The target is a winged helix-turn-helix domain-containing protein from Enterobacterales.

Target sequence: MSPIEEIRFGEWRLYPALRLLLHRETAVQLTTRAFDVLLELIRAEGEPLSKDMLLTRVWGNEVVEENNLQAQISAIRRVLGKDRNLIVTEFGHGYRFAGILHHPSSSSSPQASPLVQSSALLTPLLGRG

Starting nanobody, numbered sequentially rather than by an antibody scheme: QVQLVESGGGVVQPGRSLRLSCAASGSTSRIVGMGWYRQAPGKQRELVASIIIVLGRTNYADSVKGRFTISRDNSKNTMYLQMNSLKPEDTAVYYCYAFAIYRDPGGDYETETYWGQGTQVTVSS

In silico complex, binder last:
């Protein structure tokens, strides 16, 4: 099994597939929509996303008002606390993620793909239980 | 270390139901999330359902919403996936996973994902 995708920024870790956001070791609560907005901003890697683009990508073809997006941005900022400035408002253009992103380093093998190793497949190579 | 054992797979006709079980044992106190992935032949593995235990939040793939339900028993050592209205497209090996966080000796936080061996679900007439 391949490792689950992890995106790091500052003291935060985000796991898209698990829909999980951690601050250090603590799981942090976000609504489904707030999580999706945050993830879209992170995946844009510093490029601004317009309000219409975020509405389309997160809500699809649903008809929603822009204040729903503003509520999600506010919720994300509240969760980020002192790091709220990672979400930048680009007046007239939307929002962007301003943090420095780290993906798992290729040279520091964090763990090879965790094998499906109830049995620790006995390669002693990566034996975290 | 965490061991995960799935059960409940099998061969069923379309429209029928199955319930998968995932029993966790070992050092389960650091598990923060659990869930199910599936992989059909020749396809990429995909998330089916998850629980973030400490938040009590469940999530589902769009393809299974309304048909599948993830739950845990009161002991919190066994997770279930109730699969209703099964379709041929649900045919896959279903894997239970658990996601844990712990602090390593250097003071960094380390994450670990544990996987079961998988259980086959086949939906065909």
């Amino acid at each position: 099994m391949s490792p689950i995708e992890e995106i790091r920024f500052g003291e935060w870790r985000l796991y898209p597939a698990l829909r999980l956001l951690l601050h250090r070791e603590t799981a942090v609560q976000l609504t489904t929509r707030a999580f999706d907005v945050l993830l879209e901003l992170i995946r844009a890697e510093g490029e601004p996303l317009s309000k219409d683009m975020l509405l389309t990508r997160v809500w699809g073809n649903e008809v929603v008002e822009e204040n729903n997006l503003q509520a999600q941005i506010s919720a994300i900022r509240r969760v980020l606390g002192k790091d709220r400035n990672l979400i930048v408002t680009e007046f007239g253009h939307g929002y962007r993620f301003a943090g420095i992103l780290h993906h798992p380093s290729s040279s520091s093998s964090p763990q090879a793909s965790p094998l499906v190793q109830s049995s620790a497949l006995l390669t002693p190579l990566l034996g975290r239980g | 270390q965490v061991q995960l054992v799935e059960s409940g797979g099998g061969v069923v006709q379309p429209g029928r139901s199955l319930r998968l079980s995932c029993a966790a044992s070992g050092s389960t106190s650091r598990i923060v999330g659990m869930g199910w992935y599936r992989q059909a032949p020749g396809k990429q593995r995909e998330l089916v359902a998850s629980i973030i235990i400490v938040l009590g939040r469940t999530n589902y793939a769009d393809s299974v919403k309304g048909r599948f339900t993830i739950s845990r028993d009161n002991s919190k050592n066994t997770m279930y996936l109730q699969m209703n209205s099964l379709k041929p497209e649900d045919t896959a090996v279903y894997y239970c996973y658990a996601f844990a966080i712990y602090r390593d000796p250097g003071g960094d936080y380390e994450t670990e994902t544990y996987w079961g061996q998988g259980t086959q679900v086949t939906v065909s007439s």

All structures, and all verdicts on whether a change improves, impairs or maintains binding, are computed rather than measured.

Trial 1 makes the change Phe99→Leu in the nanobody's CDR3, and predicted affinity is higher than for the starting design. The phenylalanine lies against target Tyr15, Leu18 and Leu20, whereas the leucine keeps only Tyr15. The binder repositions, however: its Val32 meets target Leu22 as its Ile101 leaves that residue, its Tyr37 reaches target Ile4, and its Asn59 hydrogen-bonds to the backbone of target Ala17. The smaller side chain may let the surrounding surface fit more closely. This variant becomes the incumbent.

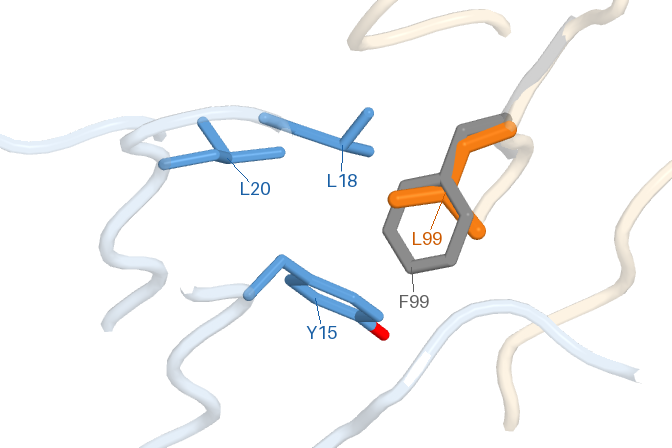
Phe99→Leu beside target Tyr15, Leu18 and Leu20, with the old side chain in gray, the new one in orange and target residues in blue. Each close-up shows one of several predicted models, with close polar atoms joined by dashes; the text counts only contacts that most of the models share.

Trial 2 combines Tyr97→Thr and Thr111→Lys in CDR3 and is predicted to destabilize the complex severely. In the incumbent, Tyr97 covers target Ile4 and Leu18, while Thr111 hydrogen-bonds to target Glu6, Arg13 and Tyr15. The variant cannot be placed reliably, so its contacts are unknown. Losing the aromatic cover or bringing a long, positive lysine near target Arg13 could each be responsible. Neither change is kept.

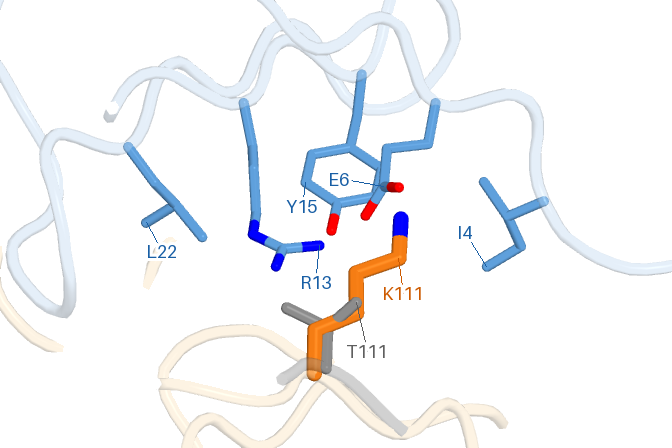
Thr111→Lys with target Ile4, Glu6, Arg13, Tyr15 and Leu22.

In trial 3, the CDR2 changes Val54→Gly and Arg57→Asn are predicted to strengthen binding. Arg57 only grazes target Gln29 and Leu30, but the shorter, neutral asparagine forms a hydrogen bond with Gln29. Binder position 54 has no lasting contact in either form, although glycine could relax the loop. The new bond is a plausible explanation, but the two effects are not separated. Both changes enter the incumbent.

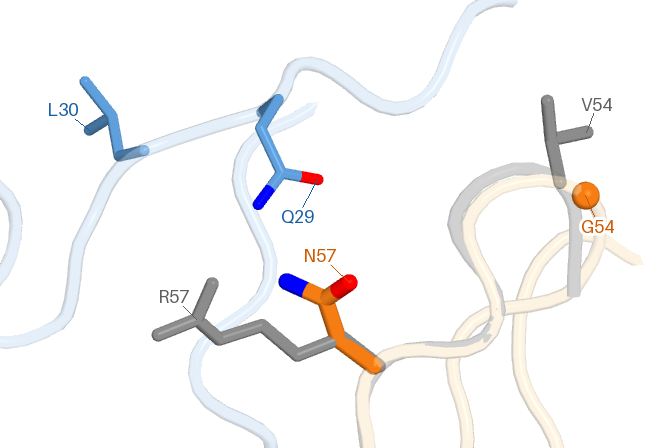
Arg57→Asn and Val54→Gly with target Gln29 and Leu30.

Trial 4 tests Tyr114→Met in CDR3, which is predicted to be harmless but no help. Neither side chain engages the target consistently, which probably explains why the ring is dispensable. The incumbent retains tyrosine.

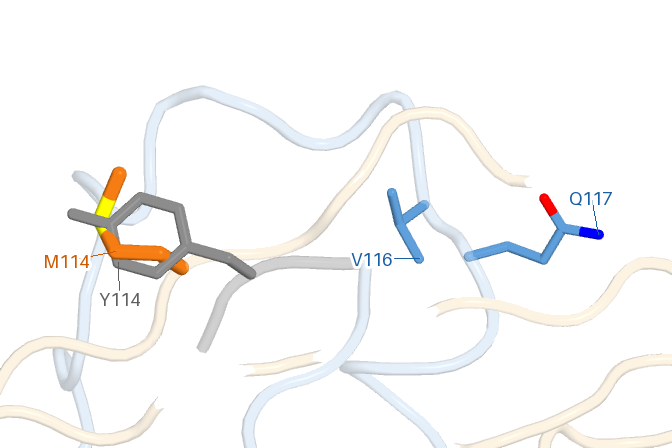
Tyr114→Met with target Val116 and Gln117.

With Asn57→Leu in CDR2, trial 5 leaves predicted affinity about the same. The hydrogen bond to target Gln29 gives way to van der Waals contact with the same residue. One interaction seems to compensate for the other, suggesting that the hydrogen bond itself is not essential. Asn57 stays.

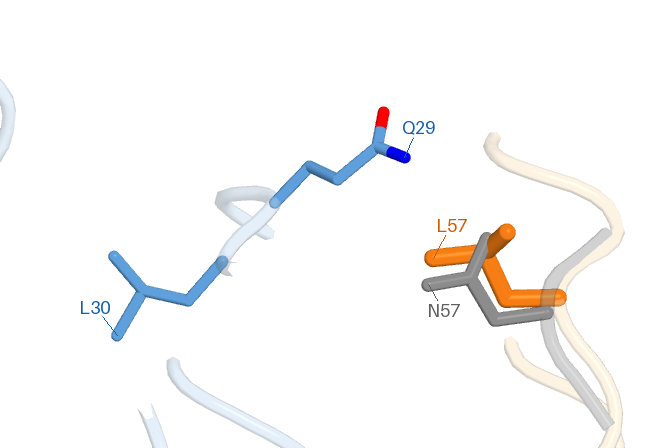
Asn57→Leu beside target Gln29 and Leu30.

Trial 6 pairs Asn57→Thr in CDR2 with Tyr109→Lys in CDR3, and the variant is much less likely to bind, by the model. Thr57 loses hold of target Gln29. Tyr109 rests against target Arg24 and Glu25 while its backbone hydrogen-bonds to Arg13; lysine preserves that bond and forms a salt bridge with Glu25, but leaves Arg24. The binder also moves, and its Arg30 loses a salt bridge to target Glu25, so the new charge pair may merely replace an existing one. The incumbent stands.

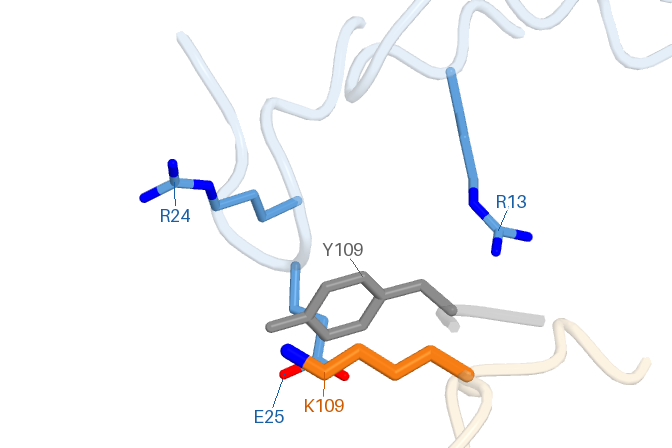
Tyr109→Lys with target Arg13, Arg24 and Glu25.

Trial 7 introduces Leu55→Asn in CDR2 and Tyr109→Trp in CDR3, a pair predicted to weaken binding greatly. Tryptophan reproduces the tyrosine's contacts, whereas Asn55 trades the leucine's packing along target Ala27, Val28 and Gln29 for a hydrogen bond to Gln29. In the altered pose, binder Asn57 releases target Gln29 and binder Val32 leaves target Leu22, although binder Ser50 and Leu99 gain target Ala17 and Leu18, respectively. Lost nonpolar contact may be the cause, but the bulkier tryptophan cannot be excluded. Both changes are discarded.

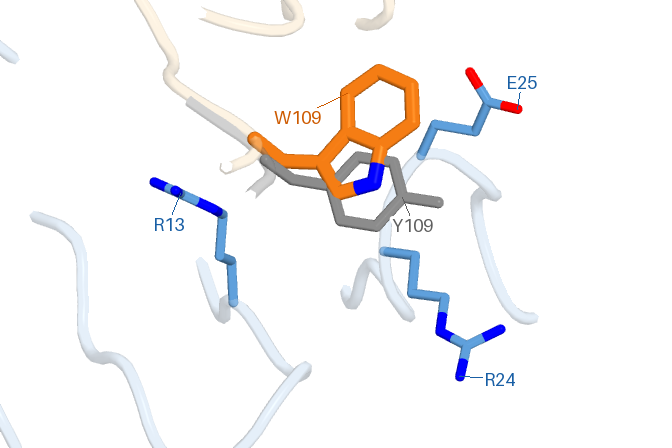
Tyr109→Trp with target Arg13, Arg24 and Glu25.

In trial 8, Leu99→Phe and Tyr109→Ile in CDR3 together make predicted affinity far lower. The incumbent's Leu99 touches target Tyr15 and its Tyr109 lies along the target's Arg24–Glu25 loop, but no dependable arrangement emerges for the variant. Restoring phenylalanine reverses the change favored in trial 1, and a β-branched isoleucine might disturb the backbone bond to target Arg13. Their shares of the loss are unknown, and the incumbent is unchanged.

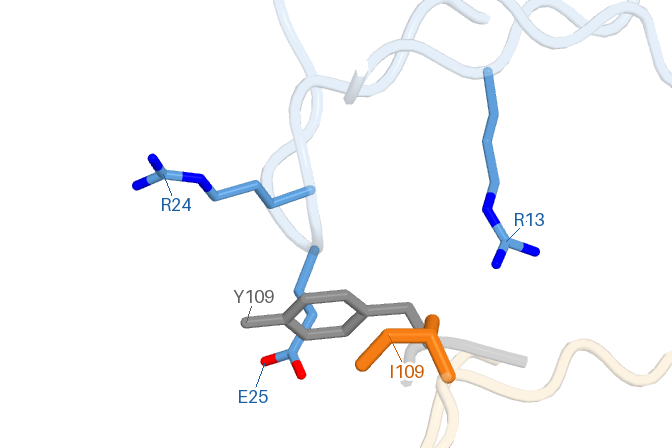
Tyr109→Ile with target Arg13, Arg24 and Glu25.

Trial 9 makes Ile52→Val in CDR2 and Ile101→Leu in CDR3, which are predicted to stabilize the complex. Val52 keeps the isoleucine's contact with target Leu20 and adds Leu18, while Leu101 meets target Glu25 as its predecessor does. As the binder resettles, its Ser50 hydrogen-bonds to the backbone of target Ala17 and its Leu99 gains target Ile4 and Leu18. A closer fit around Leu18 apparently outweighs the lost links from binder Arg30 to target Glu25 and from binder Val32 to target Leu22. The pair is carried forward, with neither change credited alone.

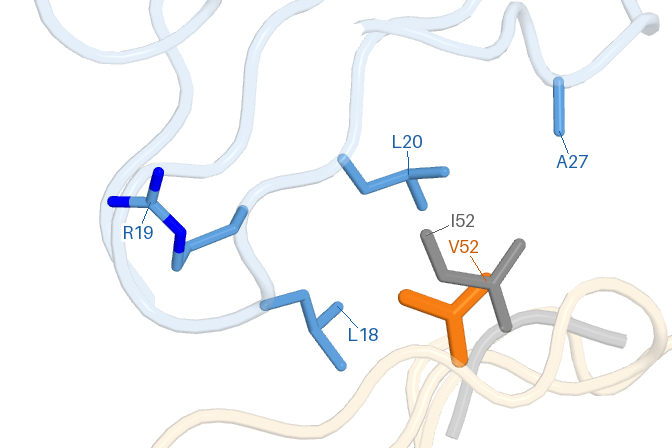
Ile52→Val among target Leu18, Arg19, Leu20 and Ala27.

Trial 10, with Tyr97→Leu and Arg103→Tyr in CDR3, is predicted to be harmful. Leu97 retains target Leu18 but no longer reaches Ile4, and binder position 103 has no persistent partner before or after. The pose changes, and binder Leu99 and Thr113 also disengage from target Ile4, while binder Val52 leaves target Leu18. New contacts by binder Val32 and Leu55 seem insufficient to offset this looser grip on the target's N-terminal segment. Tyr97 and Arg103 remain.

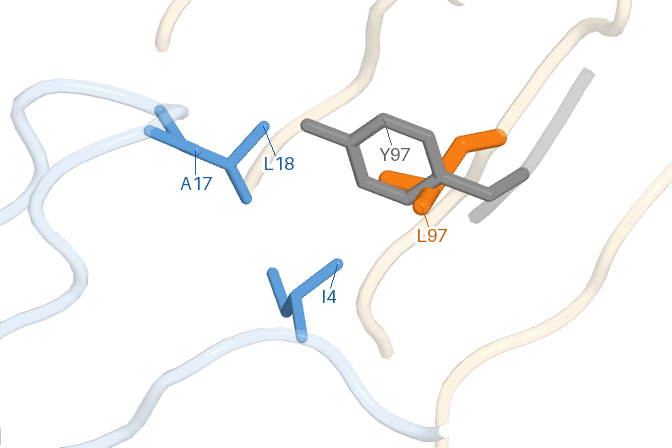
Tyr97→Leu with target Ile4, Ala17 and Leu18.

Trial 11 tests Asp108→Glu in CDR3 and is predicted to leave binding essentially unchanged. The binder shifts, but neither acidic side chain finds a stable partner on the target. The incumbent keeps aspartate.

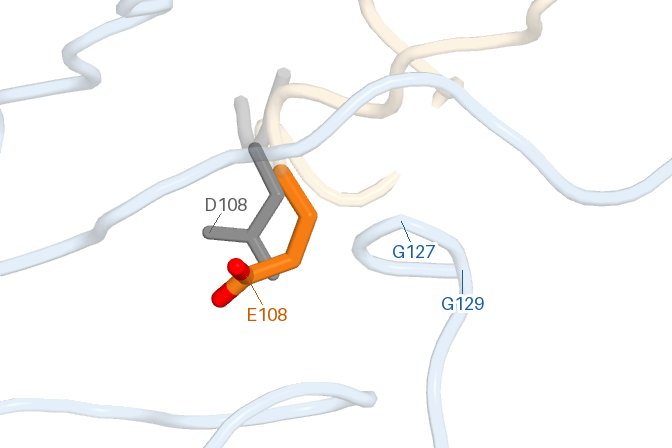
Asp108→Glu with target Gly127 and Gly129.

Trial 12 combines Asp108→Glu with Tyr109→Pro in CDR3, and this variant is more likely to bind, by the model. Proline preserves the backbone hydrogen bond to target Arg13 and the contacts with Arg24 and Glu25. In the adjusted pose, binder Glu108 forms a salt bridge with target Arg24 and binder Glu110 forms another with target Arg13, although binder Arg103 comes near the like-charged Arg24. Because Glu108 alone is neutral, the gain appears to require proline, whose constrained backbone may orient the flanking glutamates. Both changes join the incumbent.

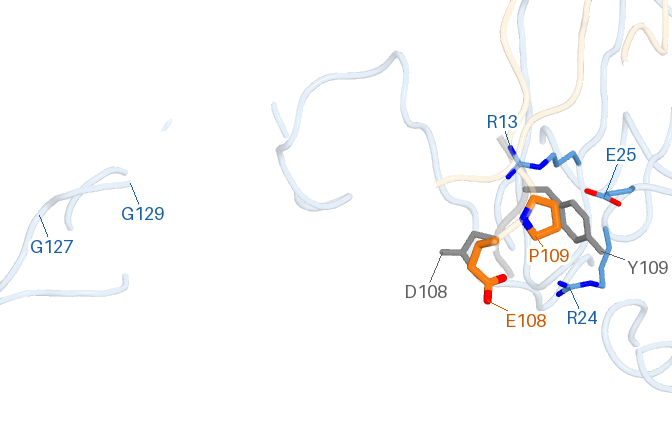
Tyr109→Pro and Asp108→Glu with target Arg13, Arg24, Glu25, Gly127 and Gly129.

In trial 13, Ser50→Leu and Asn59→Tyr in CDR2 are predicted to be very harmful. Both original residues hydrogen-bond to the backbone of target Ala17, with Ser50 also touching target Leu18 and Asn59 touching target Arg19. The variant yields no trustworthy pose. Leucine's side chain cannot hydrogen-bond and tyrosine is much longer than asparagine, so either could spoil the close approach to this short target helix. Neither is adopted.

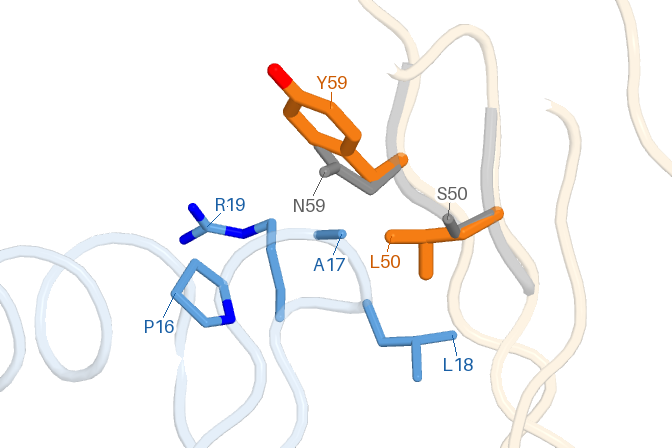
Ser50→Leu and Asn59→Tyr beside target Pro16, Ala17, Leu18 and Arg19.

Trial 14 makes Glu110→Met and Thr111→Ile in CDR3, and predicted affinity is much lower. Methionine only brushes target Arg13, where glutamate forms a salt bridge. Isoleucine sits against target Arg13, Tyr15 and Leu22 but lacks the threonine hydroxyl for bonding to Glu6 and Tyr15. The binder moves, also breaking the bridge between its Glu108 and target Arg24. Nonpolar contact seems a poor substitute for this polar network, and the incumbent is retained.

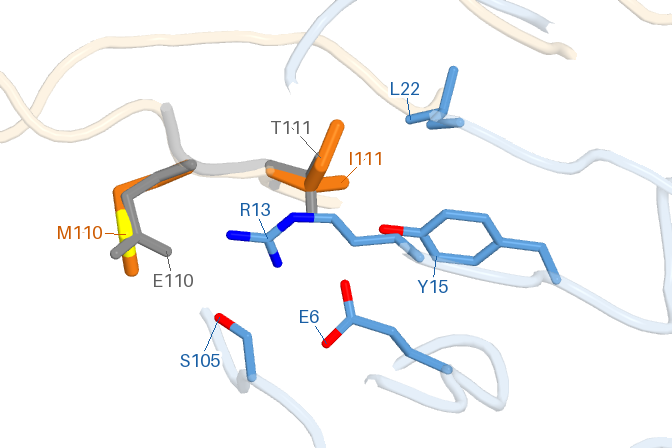
Glu110→Met and Thr111→Ile with target Glu6, Arg13, Tyr15 and Leu22.

Trial 15 introduces Ile51→Thr in CDR2, a change predicted to be neutral. Either residue makes only glancing contact with target Leu18, so the interface probably depends little on this side chain. Ile51 is kept.

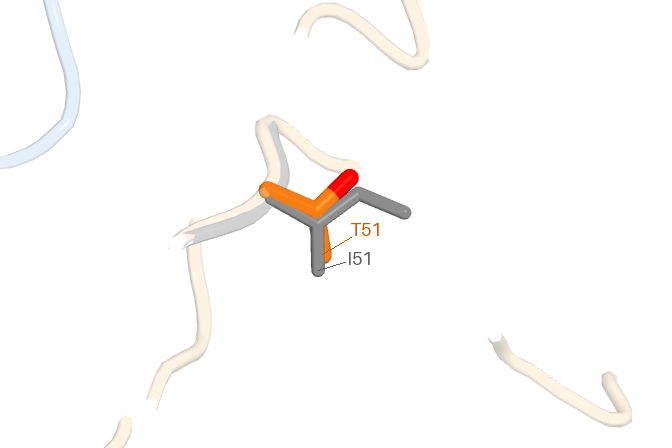
Ile51→Thr, with no target residue near enough to be drawn.

For Asn57→Gln in CDR2, trial 16 gives a predicted affinity similar to the incumbent's. The longer amide hydrogen-bonds to the backbone of target Arg19 instead of to Gln29. Elsewhere, binder Glu108 and Pro109 lose touch with target Arg24, and the contacts do not explain why this carries no evident cost. The incumbent keeps Asn57.

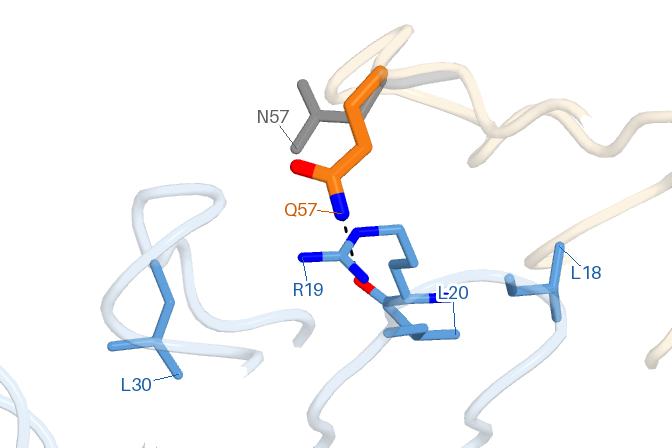
Asn57→Gln with target Leu18, Arg19, Leu20 and Leu30.

Trial 17 pairs Leu99→Trp with Thr113→Ile in CDR3 and is predicted to destabilize the complex sharply. In the incumbent, Leu99 nestles among target Ile4, Tyr15 and Leu18, while Thr113 touches target Pro3 and hydrogen-bonds to the backbone of Ile4. The variant's placement is too uncertain to interpret. Tryptophan may be too large, consistent with the earlier preference for leucine over phenylalanine, but isoleucine also removes a hydroxyl. Neither change is carried forward.

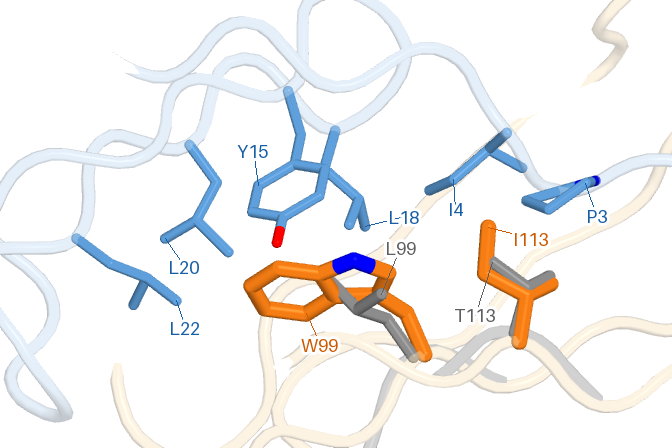
Leu99→Trp and Thr113→Ile with target Pro3, Ile4, Tyr15, Leu18, Leu20 and Leu22.

The best design overall is the incumbent from trial 12, whose predicted affinity is far higher than the starting nanobody's and whose interface is modelled with confidence. It carries Ile52→Val, Val54→Gly, Arg57→Asn, Phe99→Leu, Ile101→Leu, Asp108→Glu and Tyr109→Pro.

Final sequence: QVQLVESGGGVVQPGRSLRLSCAASGSTSRIVGMGWYRQAPGKQRELVASIVIGLGNTNYADSVKGRFTISRDNSKNTMYLQMNSLKPEDTAVYYCYALALYRDPGGEPETETYWGQGTQVTVSS

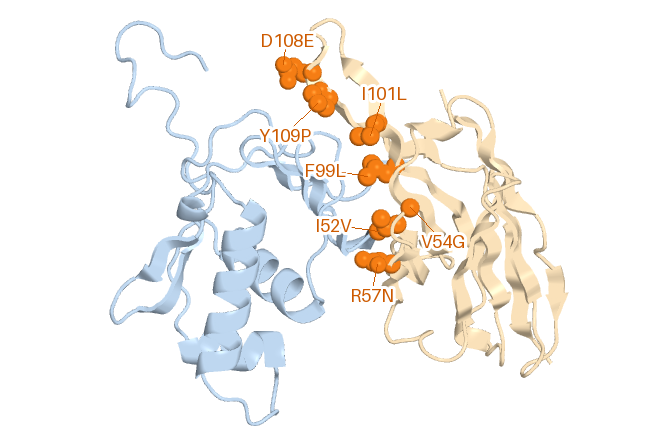
The whole final complex, with the target in pale blue, the binder in pale orange and side chains that differ from the start as orange spheres.

The predictions favor a binder that fits closely over the target's nonpolar Ile4, Tyr15, Leu18 and Leu20, using leucine at 99, an aromatic residue at 97 and a compact aliphatic residue at 52. The binder's framework residues Tyr37, Arg45, Tyr95 and Trp115 hold the target's N-terminal segment. Around this patch, small polar side chains are preferred: binder Ser50 and Asn59 for the backbone of target Ala17, binder Thr111 for target Glu6 and Tyr15, and binder Thr113 for the backbone of target Ile4. In CDR3, proline at 109 between glutamates at 108 and 110 suits the target's Arg24 and Arg13. Binder positions 51 and 114 tolerate the changes tried, and 57 accepts asparagine, leucine or glutamine.

The predictions disfavor large aromatics at 99, shrinking residue 97, and replacing the hydrogen-bonding or acidic residues at 50, 59, 110, 111 and 113 with bulkier or nonpolar ones. Variants with asparagine at 55, or with lysine, tryptophan or isoleucine at 109, also fare poorly. Apart from the preference for leucine over phenylalanine at 99, these cautions rest on paired changes, so they apply more firmly to the combinations than to any single residue.